# An antibody Fv against a bacterial addiction module antitoxin

The target was a bacterial addiction module antitoxin, with the sequence: MAKYKISFKKSVGKDFKSIPKKDVPKILQKIESLADNPRAEGCIKLSGLDNYRIRQGLYRIIYEIRDAVLIINVIKVAHRSSVYKNN

The starting antibody Fv was: VH: EVQLVQSGAEVKKPGESLKISCKGSGYTGGIQGTGWVRQMPGKGLEWMGVIITGVDVTRYSPSFQGQVTISADKSISTAYLQWSSLKASDTAMYYCARISLFPRFVRDSSDVEVWGKGTTVTVSS VL: QSVLTQPPSASGTPGQRVTISCSGSSSIIGSNDIYWYQQLPGTAPKLFIYRDNERPSGVPDRFSGSKSGTSASLAISGLRSEDEADYYCAALDENKLLMVFGTGTKVTVL

In silico complex, binder last:
């Protein structure tokens, strides 16, 4: 199985500023695990885009899988209660 | 592949500010951080803290919390270590290292870590 | 906060086996991956062991790591004069995203 590289959309840095310090390491571990299995159990493909969602605790991780170049691009990380804020 | 280039030696007086840099590119995957390590003359290695690539998350060892600032500029692949007011006790060699934060996910030993050659900081009156 | 304690020195003659201990709490040693570094005089540390017992490419197989309970160990078999260096253990706490270095051991080849 090919290993994917992890990248982050610029805005994700801001997402992490609002996440409690104790929750950050587990979220990063979940993101890292996608490099070995981008379509792991529990991921949901989002309609209209080539984007996926997976959970870590009460957080949602939204990411794009770029199979041709073997990249996982993390787009957003948010607490489930704040994921639906209008942008 | 990845090469860390640290800024040059510094000679400073107590009370002066200082910002030293660590530049690296060519990351090969996984979540990595740029860590800073102090080695005072004749002493051992001390982990100061880390900034995580791409997300600007920082973590400081307790004895360095509030004593230094670790930051990064992603656009030029550079991490920084900064003092607002140097003390004579800051005299040391400072290394940067890019490390894998979750080594159980490492597949290639070349992705584990890489070190800079160090920056000597001398603080004296 | 956590302390990893090493003997300040160790020595051997060429060809012998030297073992360096790294002692800590069961929480720091047992719960975290252990790293070992060699530091030659005037140079940056070089990774010799990661994940308790794995060697990066280019590190001789005469260097080996092990871990048991509250202790980790680096063994150098077939000791050579170029092995004379300082050796540090370290633990990477993935939950705090912090590394802790041991106190260091100076290895002398007699």
């Amino acid at each position: 199985m090919a290993k994917y590289k992890i990248s982050f959309k610029k805005s994700v840095g801001k997402d992490f500023k609002s996440i409690p310090k104790k929750d950050v390491p587990k979220i990063l571990q979940k993101i890292e695990s996608l490099a070995d299995n981008p379509r792991a159990e529990g991921c949901i493909k989002l309609s209209g885009l080539d984007n996926y969602r997976i959970r870590q605790g009460l957080y949602r991780i939204i990411y794009e899988i770029r199979d041709a170049v073997l990249i996982i691009n993390v787009i957003k990380v948010a607490h489930r209660s704040s994921v639906y804020k209008n942008n | 592949e990845v090469q860390l280039v640290q800024s040059g030696a510094e000679v400073k007086k107590p009370g002066e500010s200082l910002k030293i840099s660590c530049k690296g590119s060519g990351y090969t995957g996984g979540i990595q951080g740029t860590g800073w390590v102090r080695q005072m003359p004749g002493k051992g290695l001390e982990w100061m803290g880390v900034i995580i690539t791409g997300v600007d998350v920082t973590r400081y060892s307790p004895s360095f919390q509030g004593q230094v600032t670790i930051s990064a500029d992603k656009s030029i692949s550079t991490a920084y270590l900064q003092w607002s007011s140097l003390k004579a006790s800051d005299t040391a060699m400072y290394y940067c290292a890019r490390i894998s934060l979750f080594p159980r996910f490492v597949r290639d030993s070349s992705d584990v870590e890489v070190w800079g050659k160090g920056t000597t900081v001398t603080v004296s009156s | 906060q956590s302390v990893l304690t090493q003997p300040p020195s160790a020595s051997g003659t060429p060809g012998q086996r030297v073992t360096i201990s790294c002692s800590g709490s069961s929480s720091i040693i047992g719960s975290n991956d252990i790293y070992w570094y060699q530091q030659l005089p005037g140079t940056a540390p070089k990774l010799f062991i990661y994940r308790d017992n794995e060697r990066p490419s280019g590190v001789p197989d005469r260097f080996s790591g092990s871990k048991s309970g509250t202790s980790a160990s680096l063994a150098i078999s077939g000791l050579r004069s170029e092995d004379e260096a300082d050796y540090y253990c370290a633990a990477l706490d993935e939950n705090k995203l912090l590394m802790v270095f041991g106190t260091g051991t100076k290895v002398t080849v007699l």

The site joined the target's N-terminus and first strand to a helical surface, where hydrophobic Phe16, Val24 and Leu28 lay near acidic Glu32 and Asp36. Binder residues carry H: (heavy chain) or L: (light chain), and target residues have no prefix. Numbering is sequential along each chain rather than by an antibody scheme.

All structures and changes in binding were computed, not measured. Each step was compared with the reference, the best design up to that point.

## CDR-H1 and CDR-H3 around Glu32 and Asp36

Step 1 combined H:p.Ile31Arg, H:p.Phe105Tyr and H:p.Arg107Tyr. H:Ile31 had nestled among Phe8, Leu28, Ile31 and Glu32, H:Phe105 had lain against Glu32 and Ser33, and H:Arg107 had paired with Asp36. The modelled complex appeared far less stable than the reference, and no reliable pose emerged. Placing a charge among hydrophobic residues and removing a salt bridge were both plausible causes.

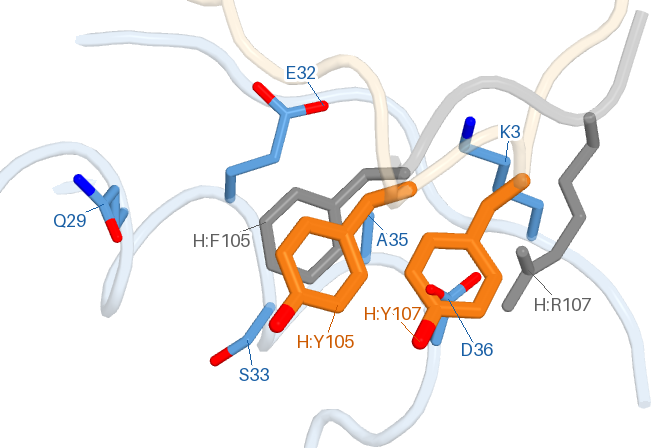
H:p.Phe105Tyr and H:p.Arg107Tyr overlaid on the reference pose near Lys3, Glu32 and Asp36, with old side chains gray, new ones orange and target residues blue. Throughout, dashed lines are the polar contacts of just the one model drawn; the text follows the consensus of the predictions, so the two can differ.

Step 2 introduced H:p.Gly30Arg and H:p.Ser100Ala. The glycine had grazed Ile6 and Glu32, while the serine had made no lasting contact. The variant was predicted to associate more readily and became the reference. H:Arg30 lay against Glu32 and formed a salt bridge with Asp36, perhaps outweighing repulsion from nearby Lys3. H:Tyr27 gained a hydrogen bond to the Ile6 backbone, and H:Ala100 stayed clear of the target.

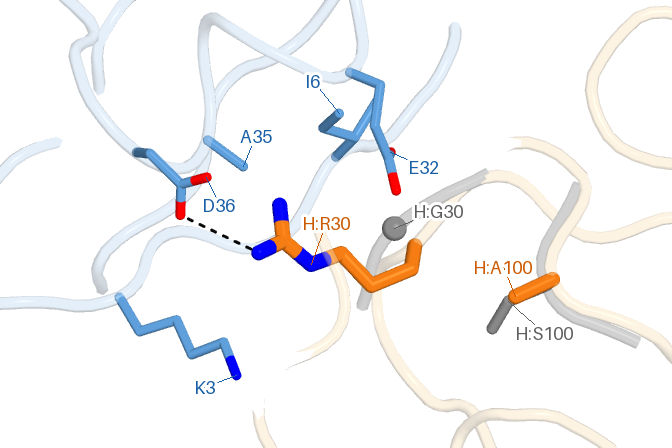
H:p.Gly30Arg and H:p.Ser100Ala, shown with Lys3, Glu32 and Asp36.

Step 3 made H:p.Arg104Lys, H:p.Arg107Lys and L:p.Leu97Phe, at residues that had respectively hydrogen-bonded to Gln29, rested on Lys3 and touched Pro25. The binder was expected to hold the target much as before, so the reference stood. The lysines only brushed Gln29 and Asp36, whereas L:Phe97 reached Leu28 as well as Pro25. Gains and losses may have cancelled.

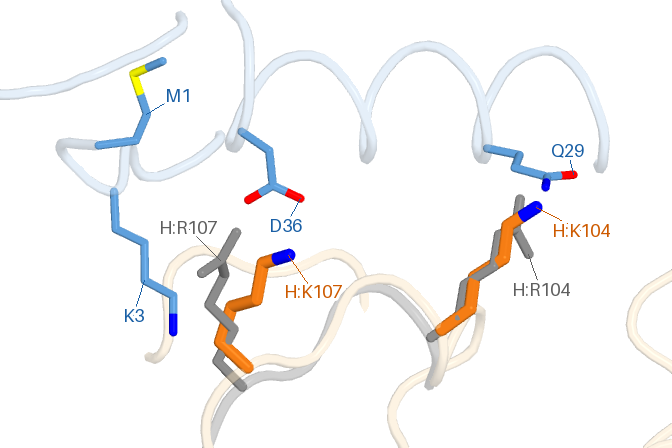
H:p.Arg107Lys and H:p.Arg104Lys, shown with Lys3, Gln29 and Asp36.

Step 4 paired H:p.Val57Ile, at a contact with Phe16 and Val24, with H:p.Arg104Gln and H:p.Arg107Tyr, at the contacts with Gln29 and Lys3. The model estimated sharply diminished binding and could not place the variant with confidence. Crowding at H:57 or the loss of two positive charges might have been responsible.

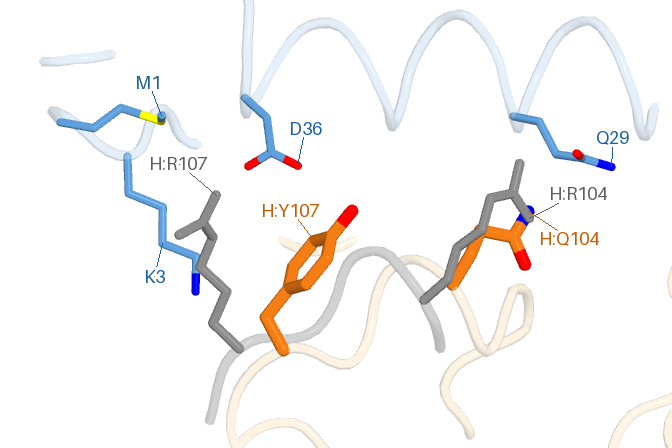
H:p.Arg107Tyr and H:p.Arg104Gln overlaid on the reference pose near Lys3, Gln29 and Asp36.

## The Leu28 surface and the target's strand

Step 5 revisited H:p.Arg104Lys and L:p.Leu97Phe, at the Gln29 and Pro25 contacts, and added H:p.Thr53Ile at a position without steady contact. The set was predicted to benefit binding and was carried forward. L:Phe97 again covered Pro25 and Leu28, and H:Lys104 skimmed Gln29. Elsewhere, H:Val55 reached Leu28, H:Asp56 paired with Lys17 and H:Lys74 bonded to the Phe8 backbone, while H:Arg59 lost its bond to the Lys21 backbone. H:Ile53 made no steady contact, so the advantage over step 3 may have reflected a repositioned CDR-H2, the retention of H:Arg107, or both.

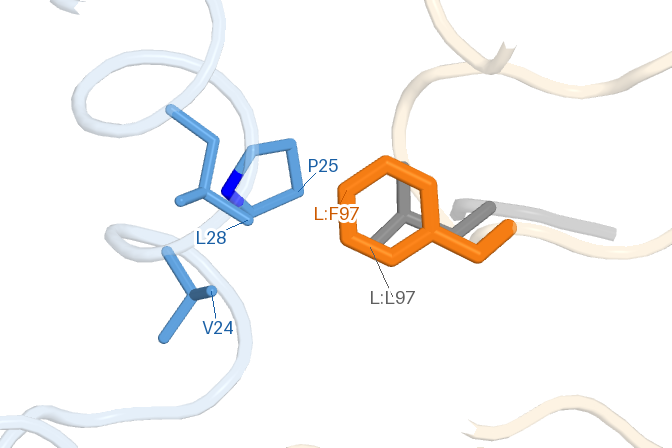
L:p.Leu97Phe beside Val24, Pro25 and Leu28.

Step 6 comprised H:p.Tyr27Phe, H:p.Arg30Ile and H:p.Gly54Ala. The tyrosine had bonded to the Ile6 backbone, the arginine had paired with Glu32 and Asp36, and the glycine had grazed Phe8. This variant bound more tightly in the model and became the reference. H:Phe27 lay along Lys5, Ile6 and Ser7, H:Ala54 pressed against Phe8, and H:Ile30 scarcely met Glu32. H:Phe105 and H:Arg107 gained hydrogen bonds to the target's N-terminus, while the new H:Val55 and H:Lys74 contacts from step 5 disappeared. Closer packing on the strand, and one less positive charge beside Lys3, may have repaid the lost salt bridges.

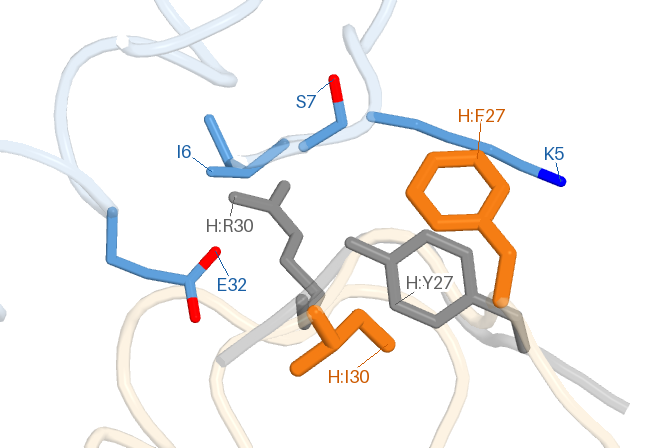
H:p.Tyr27Phe and H:p.Arg30Ile beside Lys5, Ile6, Ser7 and Glu32, with the old binder overlaid on the new pose.

Step 7 applied H:p.Phe27His to that strand contact and H:p.Ile52Gln to a residue lightly touching Leu28. The computed complex appeared much less stable, and the reference was kept. Neither new residue held a contact. H:Gly29 lost its backbone bond with Ile6, and H:Ile31 left Phe8 and Leu28 as H:Ile30 moved onto Phe8, Ile31 and Glu32. The more polar pair seemed to have let CDR-H1 slip.

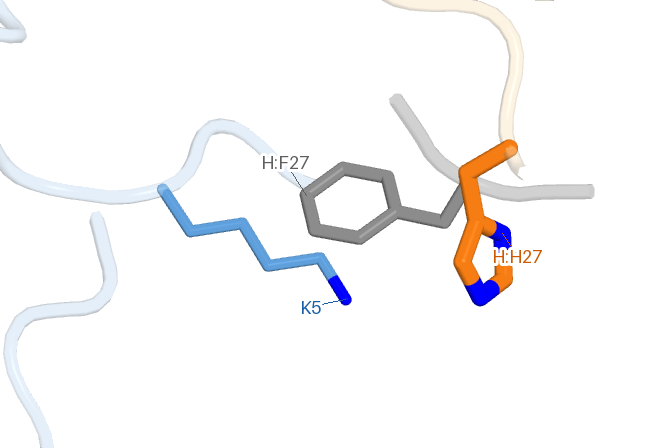
H:p.Phe27His near Lys5, with the old binder overlaid on the new pose.

## The target's N-terminus and the Phe8 patch

Step 8 brought together H:p.Ile31Leu, H:p.Arg107Tyr and L:p.Glu94Tyr. The isoleucine had filled the patch between Phe8 and Leu28, the arginine had engaged Met1, Lys3 and Asp36, and the glutamate had brushed Pro25. Predicted association was far poorer, with no dependable pose. Leucine's different branching may have fitted badly, and tyrosine could not reproduce the Asp36 salt bridge.

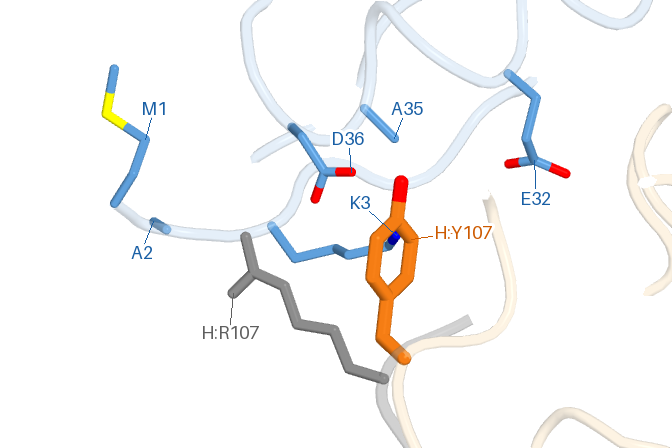
H:p.Arg107Tyr overlaid on the reference pose near Met1, Lys3 and Asp36.

Step 9 tested H:p.Phe27Tyr on the strand, H:p.Ile30His at the glancing Glu32 contact, and H:p.Arg107Lys at the Asp36 bridge. Binding was expected to remain about the same, and the reference was unchanged. H:Tyr27 touched Ile6 and bonded to its backbone, H:His30 hydrogen-bonded to Glu32, and H:Lys107 kept the bridge but not the N-terminal contacts. Preserving the ring at H:27 and the charge at H:107 apparently sufficed.

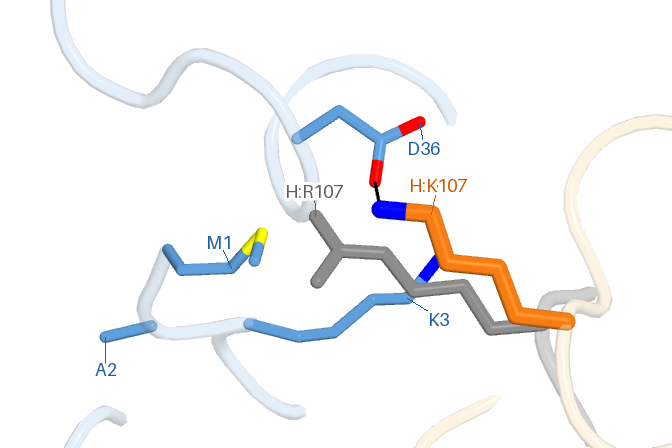
H:p.Arg107Lys near Met1, Lys3 and Asp36.

Step 10 introduced H:p.Ile30Leu and H:p.Ile52Thr, at slight contacts with Glu32 and Leu28, and H:p.Val57Pro, at the contact with Phe16 and Val24. The model estimated a steep loss of binding and gave no trustworthy pose. Since H:30 had accepted varied residues, the CDR-H2 mutations were likelier causes, particularly the backbone constraint imposed by proline.

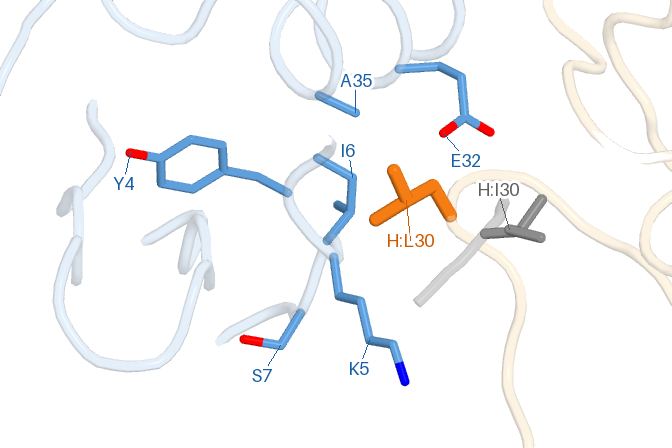
H:p.Ile30Leu overlaid on the reference pose near Ile6, Glu32 and Ala35.

Step 11 combined H:p.Phe27Gly, H:p.Ile31Leu and H:p.Ile52Asn, at residues facing the strand, the Phe8 patch and Leu28. These were predicted to be highly detrimental, and the pose was uncertain. Losing the ring while altering two aliphatic residues probably removed too much close packing.

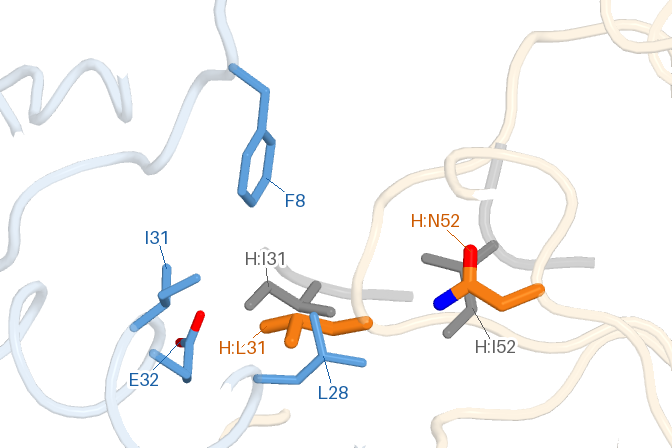
H:p.Ile31Leu and H:p.Ile52Asn, shown with Phe8, Leu28, Ile31 and Glu32.

## The helical face from Phe16 to Ser33

Step 12 made H:p.Gly29Pro, H:p.Phe102Asp and H:p.Phe105Gln. The glycine had shared a backbone hydrogen bond with Ile6, and the two rings had together covered Leu28, Gln29, Glu32 and Ser33. The variant bound far less tightly in the model. H:Pro29 touched Lys3 instead of bonding to Ile6, H:Asp102 only skimmed Gln29 and Glu32, and H:Gln105 retained Glu32 and a backbone bond to Lys3. The H:Asp56 bridge to Lys17 also broke. Reduced packing and an acid facing Glu32 may both have contributed.

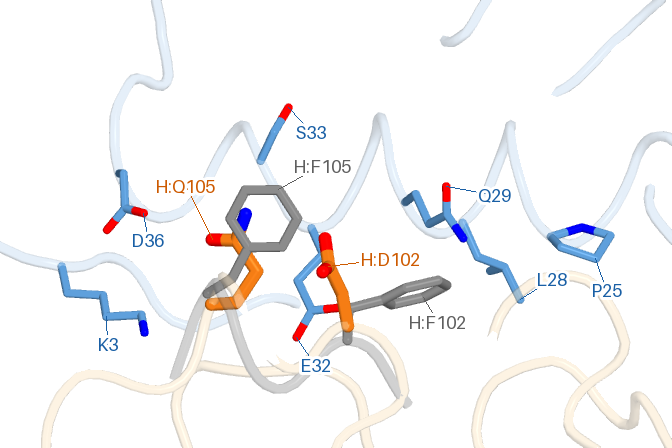
H:p.Phe105Gln and H:p.Phe102Asp against Leu28, Gln29, Glu32 and Ser33.

Step 13 joined H:p.Val55Tyr, where valine had met Phe8 and Phe16, to L:p.Glu94Ile and L:p.Phe97Gly, near Pro25. The modelled complex appeared far less stable and had no convincing pose. Tyrosine may have been too bulky, while glycine offered no side chain to cover Pro25 and Leu28.

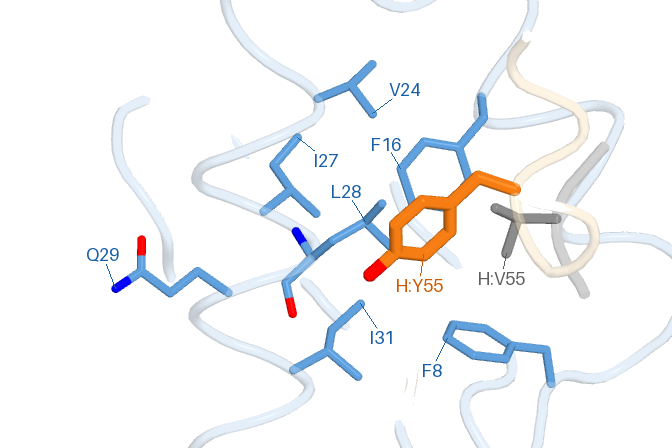
H:p.Val55Tyr overlaid on the reference pose near Phe8, Phe16 and Leu28.

Step 14 combined H:p.Ile31Thr in the Phe8 patch with H:p.Arg107Trp at the Asp36 bridge. The variant was predicted to associate much less readily and could not be positioned reliably. Threonine kept the branching but was smaller and more polar, and tryptophan lacked the charge. Either could have caused the loss.

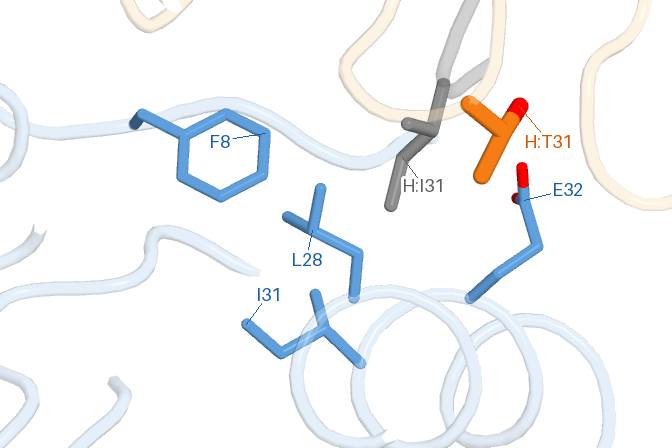
H:p.Ile31Thr overlaid on the reference pose among Phe8, Leu28, Ile31 and Glu32.

Step 15 applied H:p.Phe27Gln and H:p.Gly29Thr to the strand contacts, and H:p.Val55Phe to the contact with Phe8 and Phe16. The binder was expected to hold the target far more loosely. H:Gln27 lost steady contact and H:Thr29 lacked the Ile6 bond. H:Phe55 additionally reached Gly13, but H:Ala54 left Phe8 and H:Val57 left Phe16, suggesting that the ring displaced its neighbours.

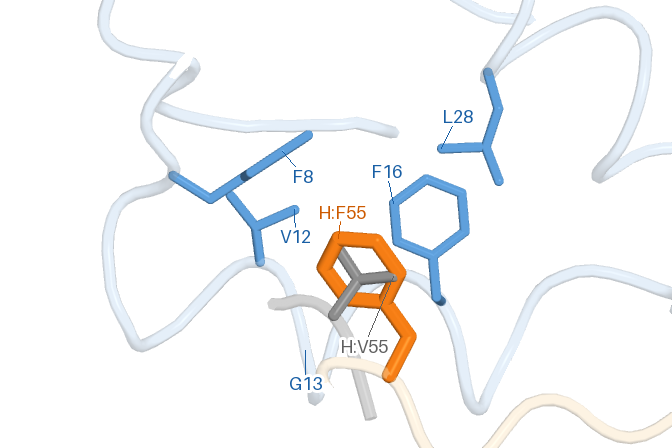
H:p.Val55Phe beside Phe8, Gly13 and Phe16.

Step 16 paired H:p.Val55Tyr, again facing Phe8 and Phe16, with H:p.Phe102Val, whose ring had spanned Leu28, Gln29 and Glu32. The model estimated greatly diminished binding, without a credible pose. One position may have been overfilled and the other underfilled.

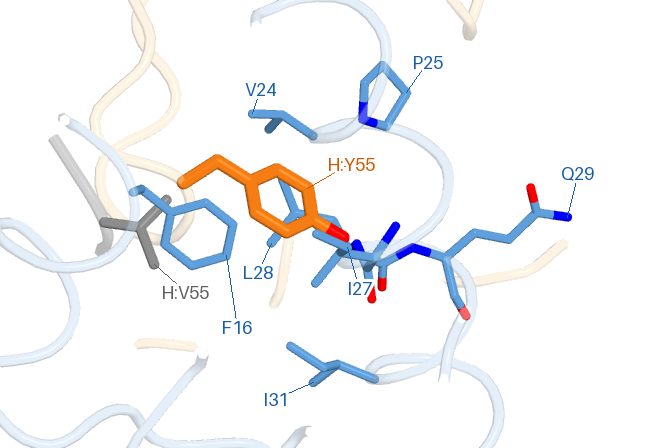
H:p.Val55Tyr overlaid on the reference pose near Phe16, Val24 and Leu28.

## What the target asks of a binder

The design from step 6 was the best overall, with a confidently modelled interface and far better predicted binding than the start. It carried H:Phe27, H:Ile30, H:Ile53, H:Ala54, H:Ala100, H:Lys104 and L:Phe97.

Its sequence was: VH: EVQLVQSGAEVKKPGESLKISCKGSGFTGIIQGTGWVRQMPGKGLEWMGVIIIAVDVTRYSPSFQGQVTISADKSISTAYLQWSSLKASDTAMYYCARIALFPKFVRDSSDVEVWGKGTTVTVSS VL: QSVLTQPPSASGTPGQRVTISCSGSSSIIGSNDIYWYQQLPGTAPKLFIYRDNERPSGVPDRFSGSKSGTSASLAISGLRSEDEADYYCAALDENKFLMVFGTGTKVTVL

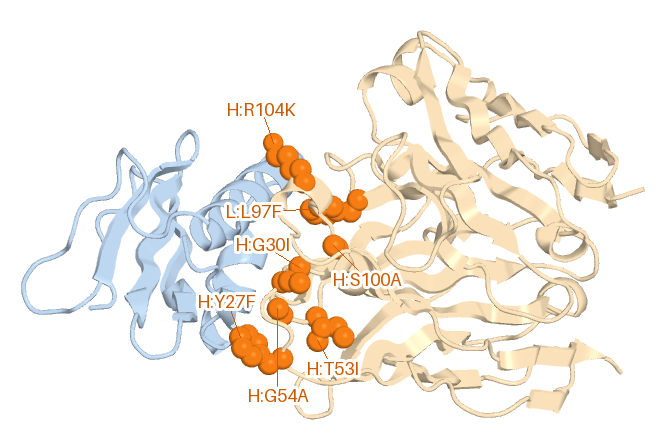
The final complex, with the target pale blue, the binder pale orange and side chains that differ from the start as orange spheres.

Because mutations always came in groups, the preferences at individual positions remained inferences. The predictions favored a largely hydrophobic interface, with isoleucine at H:31 between Phe8 and Leu28, and compact H:Ala54, H:Val55 and H:Val57 across Phe8, Phe16 and Val24. They favored phenylalanines at H:102, H:105 and L:97 over the helix from Pro25 to Ser33. Along the strand, phenylalanine or tyrosine suited H:27, and H:Gly29 supplied a backbone hydrogen bond. Charges belonged at the edges, with arginine or lysine at H:107 facing Asp36 and H:Asp56 facing Lys17, while H:30 accepted varied side chains.

The changes to avoid were those that recurred in large predicted losses: replacing H:Gly29, H:Ile31, H:Val57 or H:Phe102, making H:52 polar, and placing an aromatic ring at H:55 or H:107.